# A nanobody against the helical face of prefoldin subunit beta

The binder covers a mostly helical surface formed by the two ends of the target chain, where leucines and an isoleucine lie among glutamines and charged side chains. The target is prefoldin subunit beta from a Candidatus Pacearchaeota archaeon, possibly one domain of it, and the binder is a 126-residue nanobody. All structures and outcomes here are predictions, with no experiment behind them.

Target sequence: MDAASRQKIQDLQVLEQNLQNLLIQRQNLQADLNETTNALEEVNKTSDTIYKMVGSIMIVVDKKITLDELEEKKKLIELHSNSIAKQESLIESRAKELQQELKELLENKSTSSSK

Starting nanobody: QVQLVESGGGLVQAGGSLRLSCAVSGRTFGNLQPGWFRQAPGKEREFVATIFRLLGVTLYADSVKGRFTISRDTAKNMVFLQMNSLKIEDTALYYCAVSSKGLWDDDTPSSGDTYWGQGTQVTVSS

Co-folded model of the target and the binder:
């Protein structure tokens, strides 16, 4: 196998690693989204005093401010998730290009090329 | 540690088909790339096929291209090799492998980067 083909295989390996890292990030964001959504639901339906852990102590917090903070956090999580989805799409497109280029190199054998 | 268990080998007539399975288990699979190799008696172990688990890209040895298909089931952590139009020269001990350095072509990764199964025998008769 020539140097051009080996390079494209290495590029695929890097893309695979990048995609795996994005999967881990997506899993973390899903957990954060679930936690934030659950907190929004509980704060919305309670009339009781709401507390926030600050270090080792609990302090009383305002319901309206807490709801606003949770909604903003949810929005940021959703924006980050959209960014990850775009990165995944770009990786998939590049992988398809590399696969086609590698297929052409192996079928031709007499030509080592990059475009 | 990583453990690999192959199954699905056997005796088949030329022109027939077999499907090999590999169950991968252990501590972590991270970015380990799975593949299939084979070794005929008196010959060196040779690459057969590999798949990039997340990307879905597949690579094949020229000798099996168009006849063999590698696939995976990510949820079950399994890798498969569908072998069609089998020839007598396909007779070999087939190994499942996973590697941190990738598996392709006539390159044999070092044993420190690769985990191997025990192999499953495929015998093709005329």
């Amino acid at each position: 196998m020539d140097a051009a083909s080996r390079q494209k295989i290495q590029d695929l390996q890097v893309l695979e690693q990048n995609l795996q890292n994005l999967l881990i990030q997506r899993q973390n964001l899903q957990a954060d989204l679930n936690e934030t959504t659950n907190a929004l639901e509980e704060v919305n339906k309670t009339s009781d005093t709401i507390y926030k852990m600050v270090g080792s102590i609990m302090i009383v917090v305002d319901k309206k401010i807490t709801l606003d903070e949770l909604e903003e956090k949810k929005k940021l999580i959703e924006l980050h998730s959209n960014s990850i989805a775009k990165q995944e799409s770009l990786i998939e497109s590049r992988a398809k290009e590399l696969q086609q280029e590698l297929k052409e190199l192996l079928e031709n054998k007499s030509t080592s090329s990059s475009k | 540690q990583v453990q690999l268990v192959e199954s699905g080998g056997g005796l088949v007539q030329a022109g027939g088909s077999l499907r090999l399975s590999c169950a991968v288990s252990g501590r972590t699979f991270g970015n380990l790339q799975p593949g299939w190799f084979r070794q005929a008696p008196g010959k060196e172990r040779e690459f057969v096929a590999t798949i990039f688990r997340l990307l879905g890209v597949t690579l094949y040895a020229d000798s099996v291209k168009g006849r063999f298909t590698i696939s995976r089931d990510t949820a079950k952590n399994m890798v498969f090799l569908q072998m069609n139009s089998l020839k007598i020269e396909d007779t070999a001990l087939y190994y499942c492998a996973v590697s941190s350095k990738g598996l392709w072509d006539d390159d044999t990764p070092s044993s420190g980067d690769t985990y191997w199964g025990q192999g499953t025998q495929v015998t093709v008769s005329s």

Numbering is sequential along each chain, not by an antibody scheme. Initially, the binder's CDR2 loop lies across target Leu12, Glu16 and their neighbours, while CDR3 reaches target Met1, Arg6, Ile9 and Gln13. Each trial mutates the baseline, the best nanobody so far, and is compared with it.

## Trial 1: N31I, Q33S, L54V, W104Y

Binder Asn31 and Gln33 graze target Gln20 and Gln13, respectively. Binder Leu54 rests on target Glu16, Leu19 and Gln20, and binder Trp104 on target Met1 and Ile9. The variant ranks worse. Binder Val54 and Tyr104 keep those partners and Ile31 settles against target Gln20, but binder Leu55 loses target Leu12, possibly a costly gap in the hydrophobic packing.

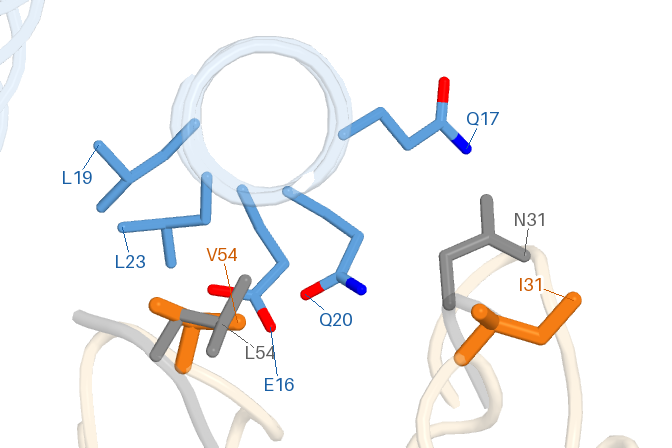
L54V and N31I near target Glu16, Leu19 and Gln20, with old side chains gray, new ones orange and target residues blue. Dashes in these pictures mark polar contacts in a single prediction; the text follows the consensus of the predictions, so the two can differ.

## Trial 2: L32V, G102P

Binder Leu32 has no stable partner, and Gly102 only brushes target Gln13. This pair outperforms the baseline in silico and is carried forward. Binder Val32 stays free, while Pro102 packs against target Ile9 and Gln13. Binder Asn31 also meets target Glu16, and the backbone of binder Ser100 hydrogen-bonds to target Gln13. Proline plausibly adds nonpolar surface and stiffens CDR3, though its effect is not isolated.

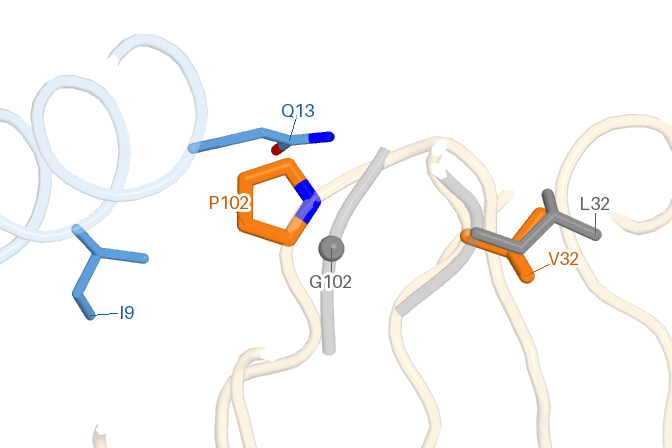
G102P and L32V, with target Ile9 and Gln13.

## Trial 3: R53K, L55I, T58Y

Binder Arg53 and Leu55 form backbone hydrogen bonds with target Glu16, and Leu55 nestles among target Leu12, Leu15, Leu19 and Ala95. Binder Thr58 skims target Gln99. The mutations are predicted to be very damaging, and no reliable binding mode emerges. Isoleucine branches closer to the backbone than leucine and may fit this patch poorly.

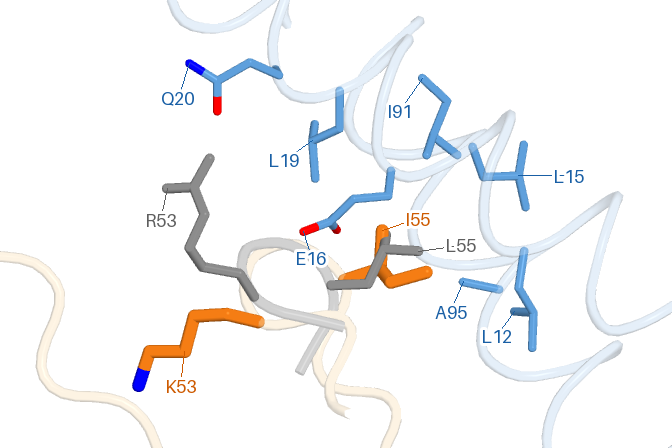
L55I and R53K, with target Leu12, Leu15, Glu16 and Leu19.

## Trial 4: L54D, D107S

Binder Leu54 covers target Glu16, Leu19, Gln20 and Leu23, while binder Asp107 now hardly reaches target Arg6. The variant ranks far worse and cannot be placed with confidence. A likely problem is aspartate's negative charge beside the target's glutamate and leucines.

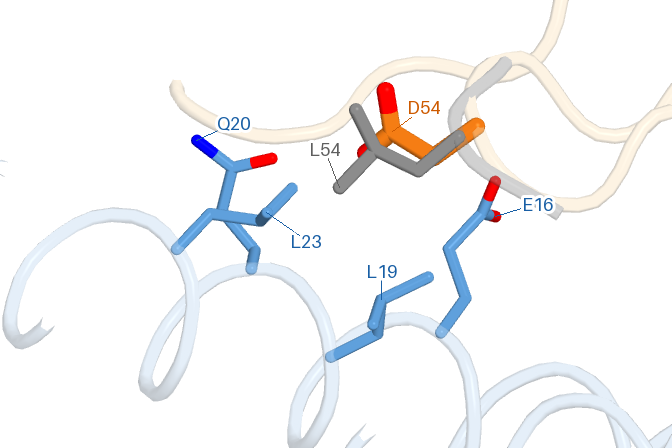
L54D, with target Glu16, Leu19, Gln20 and Leu23.

## Trial 5: F52G, S100Q, P102A

Binder Phe52 lies on target Leu12, Gln13 and Glu16. Binder Ser100 and Pro102 also engage target Gln13, with Pro102 extending to target Ile9. In silico, the variant underperforms badly, leaving its position uncertain. Removing both the phenyl and proline rings probably strips away too much packing.

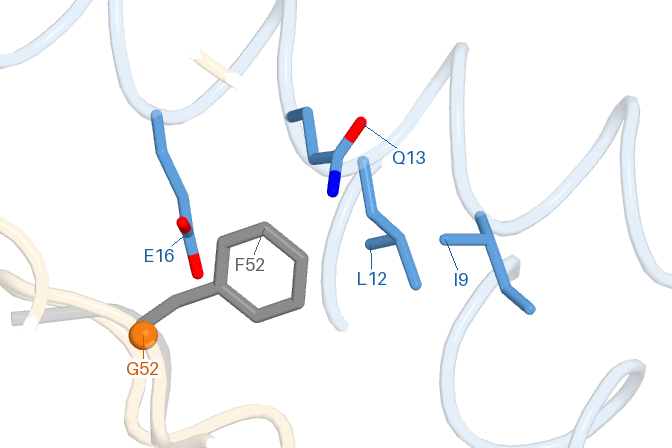
F52G, with target Ile9, Leu12, Gln13 and Glu16.

## Trial 6: L55F, P102R, D106V

Binder Leu55 occupies the target's leucine patch, binder Pro102 sits on target Ile9 and Gln13, and binder Asp106 has no lasting contact. The combination is predicted to be very harmful, with no dependable pose. Larger side chains at two packed positions may crowd the interface.

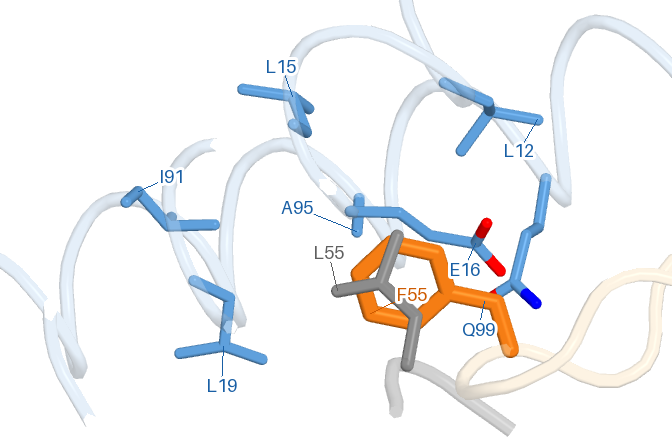
L55F, with target Leu12, Leu15, Leu19 and Ala95.

## Trial 7: L54N, W104Y, D107E

Binder Leu54 spans target Glu16, Leu19, Gln20 and Leu23, and binder Trp104 covers target Met1, Ile9 and Leu106. Binder Asp107 grazes target Arg6. The set is predicted to be advantageous and joins the baseline.

Binder Asn54 retains its backbone hydrogen bond to target Glu16, adds hydrogen bonds to Glu16 and Gln20, and still touches both leucines. Binder Tyr104 packs against target Met1, Arg6 and Ile9 and hydrogen-bonds to target Gln10, while the longer binder Glu107 forms a salt bridge with target Arg6. These gains seem to outweigh lost packing on target Ile9 and Glu16 elsewhere. Unlike aspartate, asparagine can donate a hydrogen bond to glutamate without repelling it.

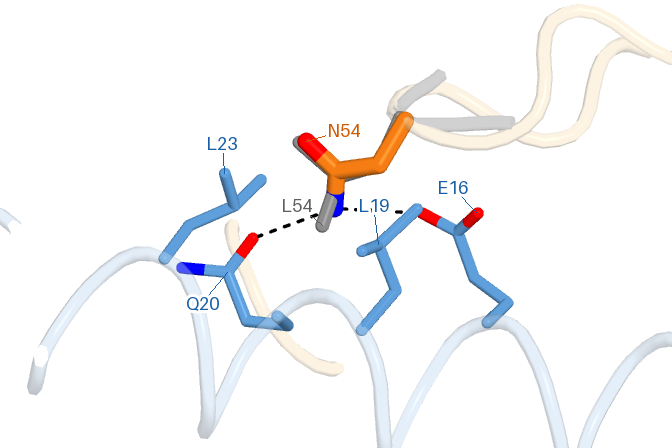
L54N, with target Glu16, Leu19, Gln20 and Leu23.

## Trial 8: Q33N, S110E

Neither binder Gln33 nor binder Ser110 consistently touches the target. The variant ranks worse. Binder Asn33 only skims target Glu16 and binder Glu110 stays free, yet the pose shifts. Despite gains elsewhere, binder Leu55 loses target Leu12 and binder Tyr104 loses target Arg6 and Gln10. The contacts do not explain the shift.

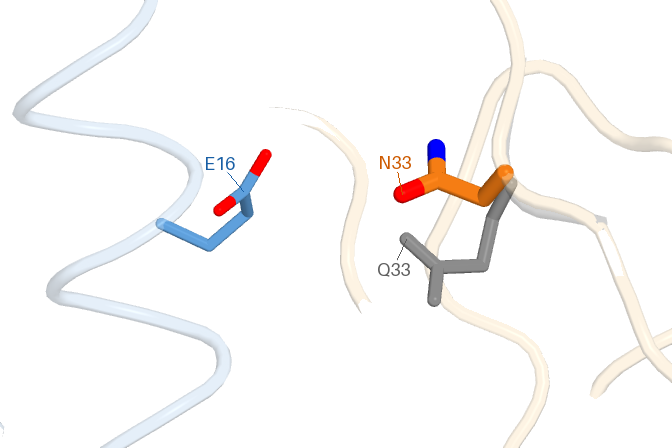
Q33N near target Glu16, with the old binder overlaid on the new pose.

## Trial 9: N54H, V57H

Binder Asn54 hydrogen-bonds to target Glu16 and Gln20, and binder Val57 rests against target Leu12 and Gln99. With two histidines, the design ranks far worse and has no trustworthy placement. The rings may be too bulky for sites held by compact side chains.

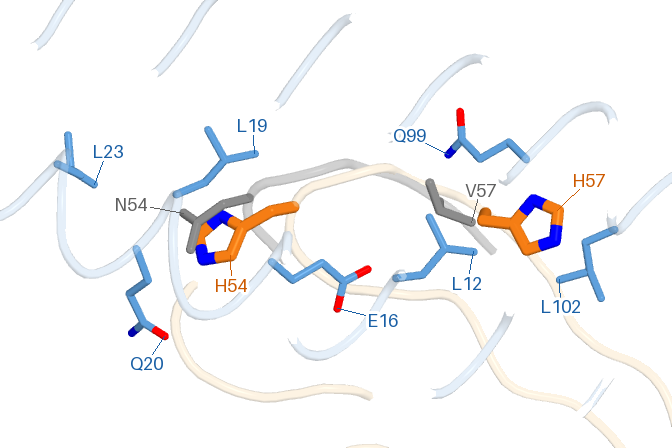
N54H and V57H, with target Leu12, Glu16, Gln20 and Gln99.

## Trial 10: S100E, Y104R

Binder Ser100 bonds through its backbone to target Gln13, while binder Tyr104 contacts target Met1, Arg6, Ile9 and Gln10. These mutations are predicted to be highly damaging. Neither new residue holds a contact, the salt bridge to target Arg6 disappears, and binder Leu55 leaves target Leu12. Arginine probably suits neither the nonpolar surface nor the nearby positive charge.

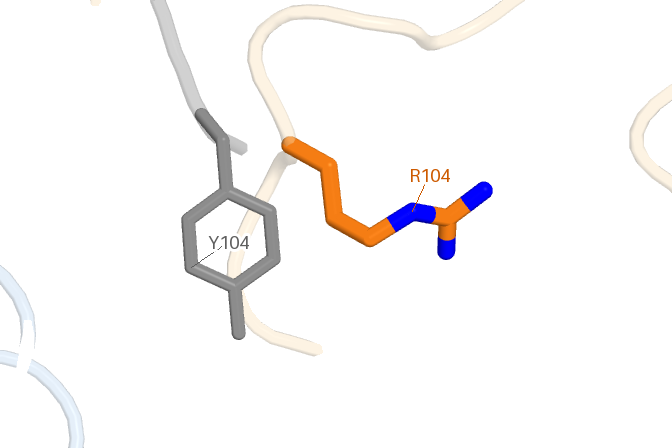
Y104R, with the old binder overlaid on the new pose and no target residue near enough to draw.

## Trial 11: N31I, Q33N, R53W, D106Q

Binder Asn31 brushes target Gln20, binder Gln33 is free, and binder Arg53 makes a backbone hydrogen bond to target Glu16. Binder Asp106 now bonds to the backbone of target Met1 and pairs with target Arg6. The variant outperforms the baseline in silico and replaces it.

Binder Asn33 hydrogen-bonds to target Gln13, while binder Ile31, Trp53 and Gln106 make little or no contact. Binder Phe29 gains packing on target Gln20 and Ile24, and the backbone of binder Gly30 bonds to target Gln20. This engagement of CDR1 apparently outweighs CDR3's lost bonds to target Arg6 and Gln10. N31I and Q33N each appeared in a losing variant, so their value may depend on context.

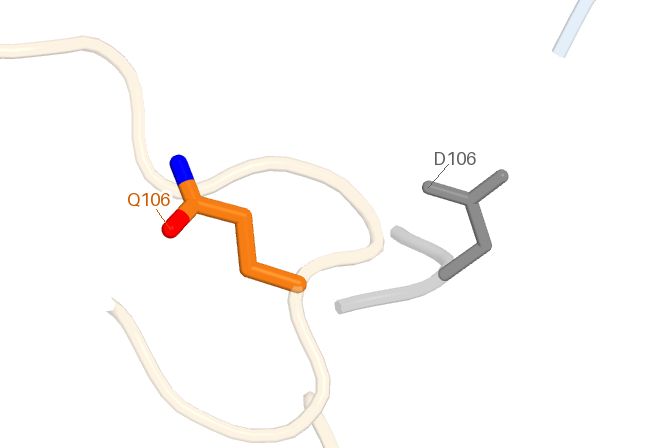
D106Q, with the old binder overlaid on the new pose and no target residue near enough to draw.

## Trial 12: F29M, L55Y, L59A

Binder Phe29 covers target Gln20, Asn21 and Ile24, binder Leu55 sits in the leucine patch, and binder Leu59 touches target Ile9 and Leu102. The variant underperforms severely in silico, with no convincing pose. Disturbing three hydrophobic contacts together is the likely cause.

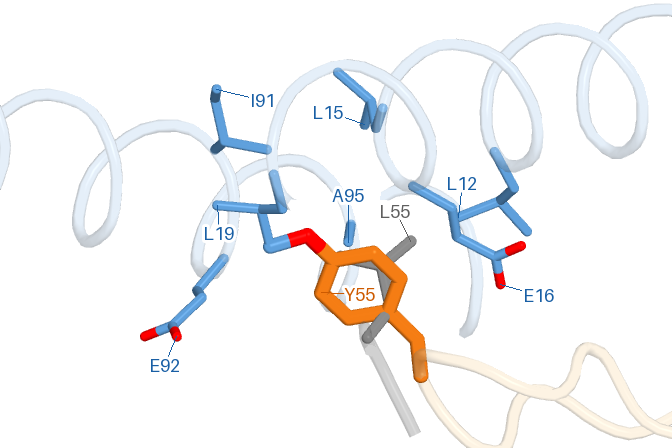
L55Y, with target Leu12, Leu15, Leu19 and Ala95.

## Trial 13: P102Y, Y104M

Binder Pro102 lies against target Ile9 and Gln13, and binder Tyr104 against target Met1, Ile9 and Leu106. The pair is predicted to be harmful. Binder Tyr102 keeps proline's partners, but Met104 detaches, perhaps for lack of a broad ring. Binder Gly30 and Asn33 lose their hydrogen bonds, and binder Leu55 loses target Leu12.

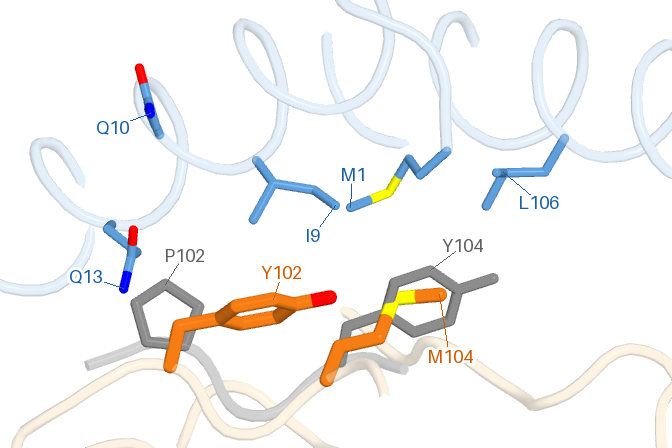
P102Y and Y104M, with target Met1, Ile9, Gln13 and Leu106.

## Trial 14: L55K, P102L

Binder Leu55 sits among the target's leucines, and binder Pro102 meets target Ile9 and Gln13. The result ranks far worse, and its placement is unresolved. Lysine would bring charge into a largely nonpolar patch, while losing proline may loosen CDR3.

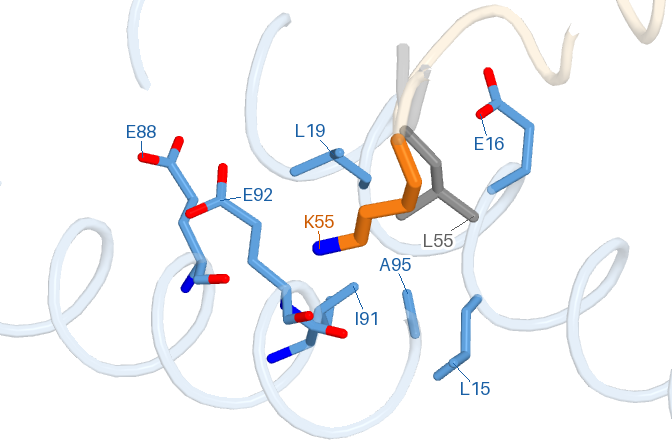
L55K near target Leu15, Glu16 and Leu19, with the variant overlaid on the earlier design's pose.

## Trial 15: T28I, G30S, L59F, Y104F

Binder Thr28 grazes target Gln20, to which binder Gly30 hydrogen-bonds. Binder Leu59 and Tyr104 share target Ile9 and reach target Leu102 and Leu106, respectively. The set is predicted to be very harmful. Binder Ile28 is free, Ser30 lacks the hydrogen bond, and Phe29 loses target Gln20 and Ile24. Binder Phe59 trades target Ile9 for Leu12, and binder Phe104 loses target Leu106. Glycine may allow a CDR1 shape that serine resists.

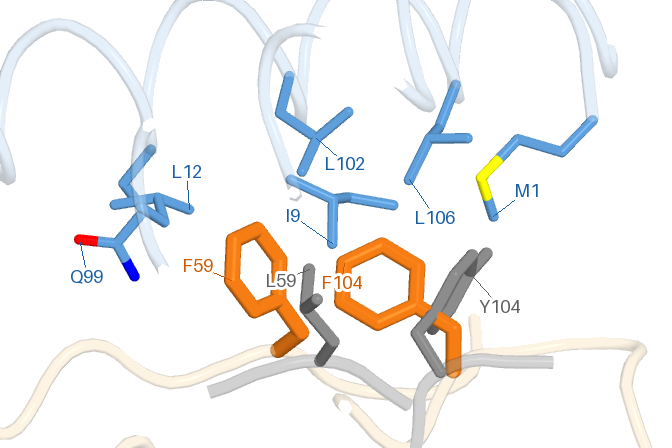
Y104F and L59F, with target Met1, Ile9, Leu12, Leu102 and Leu106.

## Trial 16: L55F, Y104W

Binder Leu55 occupies the leucine patch, and binder Tyr104 covers target Met1, Ile9 and Leu106. The larger residues rank far worse. Binder Phe55 keeps leucine's partners and adds target Ile91, while binder Trp104 exchanges target Leu106 for Arg6 and Gln10. Target Gln20 gains other partners but loses binder Phe29 and Gly30, so the extra bulk may unseat the tip of CDR1.

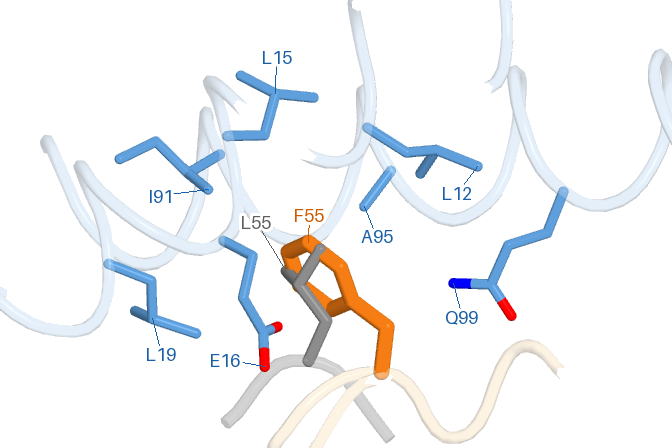
L55F, with target Leu12, Leu15, Leu19, Ile91 and Ala95.

## Trial 17: G30T, N33S, N54A, L55N

Binder Gly30, Asn33 and Asn54 hydrogen-bond to target Gln20, Gln13 and Glu16, respectively, and binder Leu55 packs among the leucines. The mutations are predicted to be severely damaging, and no credible pose remains. They probably weaken polar and hydrophobic anchors at once.

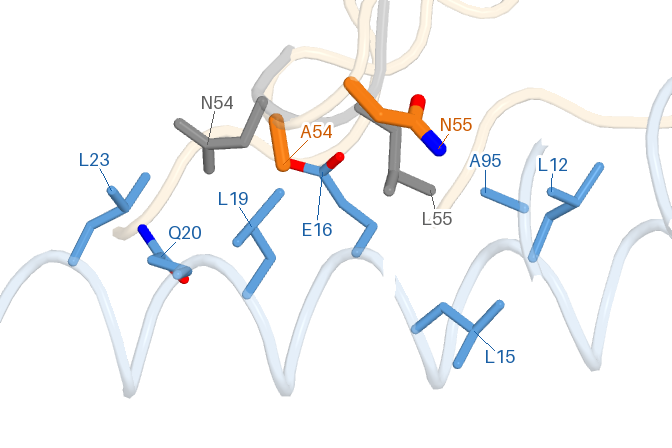
L55N and N54A near target Leu12, Glu16 and Leu19, with the variant overlaid on the earlier design's pose.

## Trial 18: G30R, L55M, Y104F

Binder Gly30 bonds to target Gln20, binder Leu55 spans target Leu12, Leu15 and Leu19, and binder Tyr104 reaches target Met1, Ile9 and Leu106. The variant underperforms in silico. Binder Arg30 only brushes target Gln20, binder Met55 loses target Leu19, and binder Phe104 loses target Leu106. A new salt bridge from binder Asp105 to target Arg6 evidently does not compensate.

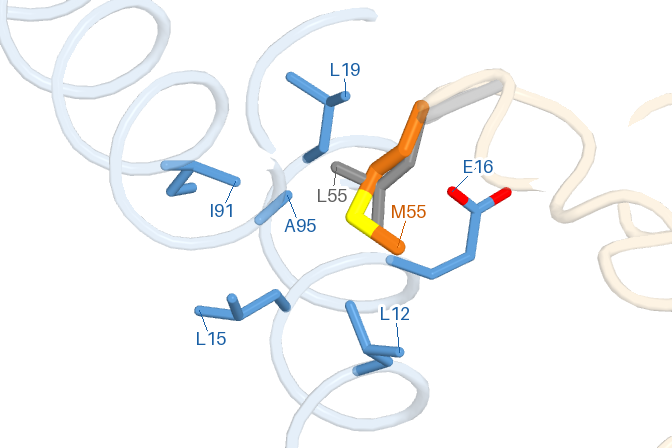
L55M, with target Leu12, Leu15, Leu19 and Ala95.

## The resulting design

The best design comes from trial 11 and carries N31I, L32V, Q33N, R53W, L54N, G102P, W104Y, D106Q and D107E. It ranks far better than the start, with a confidently predicted interface.

Final nanobody: QVQLVESGGGLVQAGGSLRLSCAVSGRTFGIVNPGWFRQAPGKEREFVATIFWNLGVTLYADSVKGRFTISRDTAKNMVFLQMNSLKIEDTALYYCAVSSKPLYDQETPSSGDTYWGQGTQVTVSS

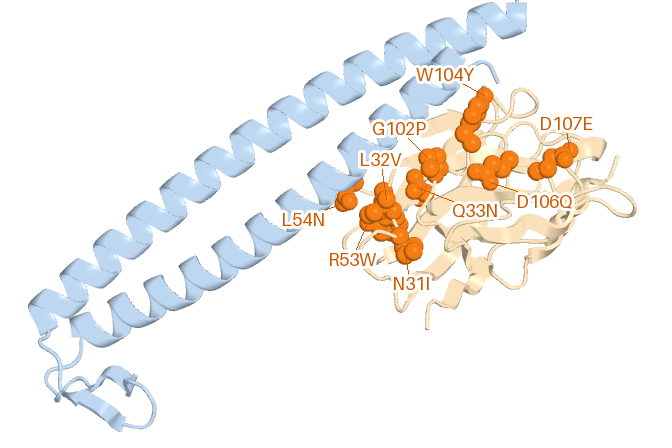
The whole final complex, with the target pale blue, the binder pale orange and side chains that differ from the start as orange spheres.

## What this target wants

Mutations always come in groups here, so preferences at single positions are inferences. The predictions favor a hydrophobic centre, with binder Leu55 against target Leu12, Leu15, Leu19 and Ala95, supported by binder Phe52, Val57 and Leu59. Every variant that replaces Leu55, or loses its contact with target Leu12, ranks worse.

Around that centre, they favor small neutral amides: binder Asn54 for target Glu16 and binder Asn33 for target Gln13. At one end, binder Phe29 and Gly30 hold target Gln20 through ring packing and a backbone hydrogen bond. At the other, binder Pro102 and Tyr104 cover target Ile9, with the backbone of binder Ser100 bonding to target Gln13.

The predictions argue against extra bulk or charge at binder positions 54 and 55, and against replacing binder Gly30, Pro102 or Tyr104. Salt bridges to target Arg6 appear dispensable and are not worth gaining at the expense of the central packing or the CDR1 contacts.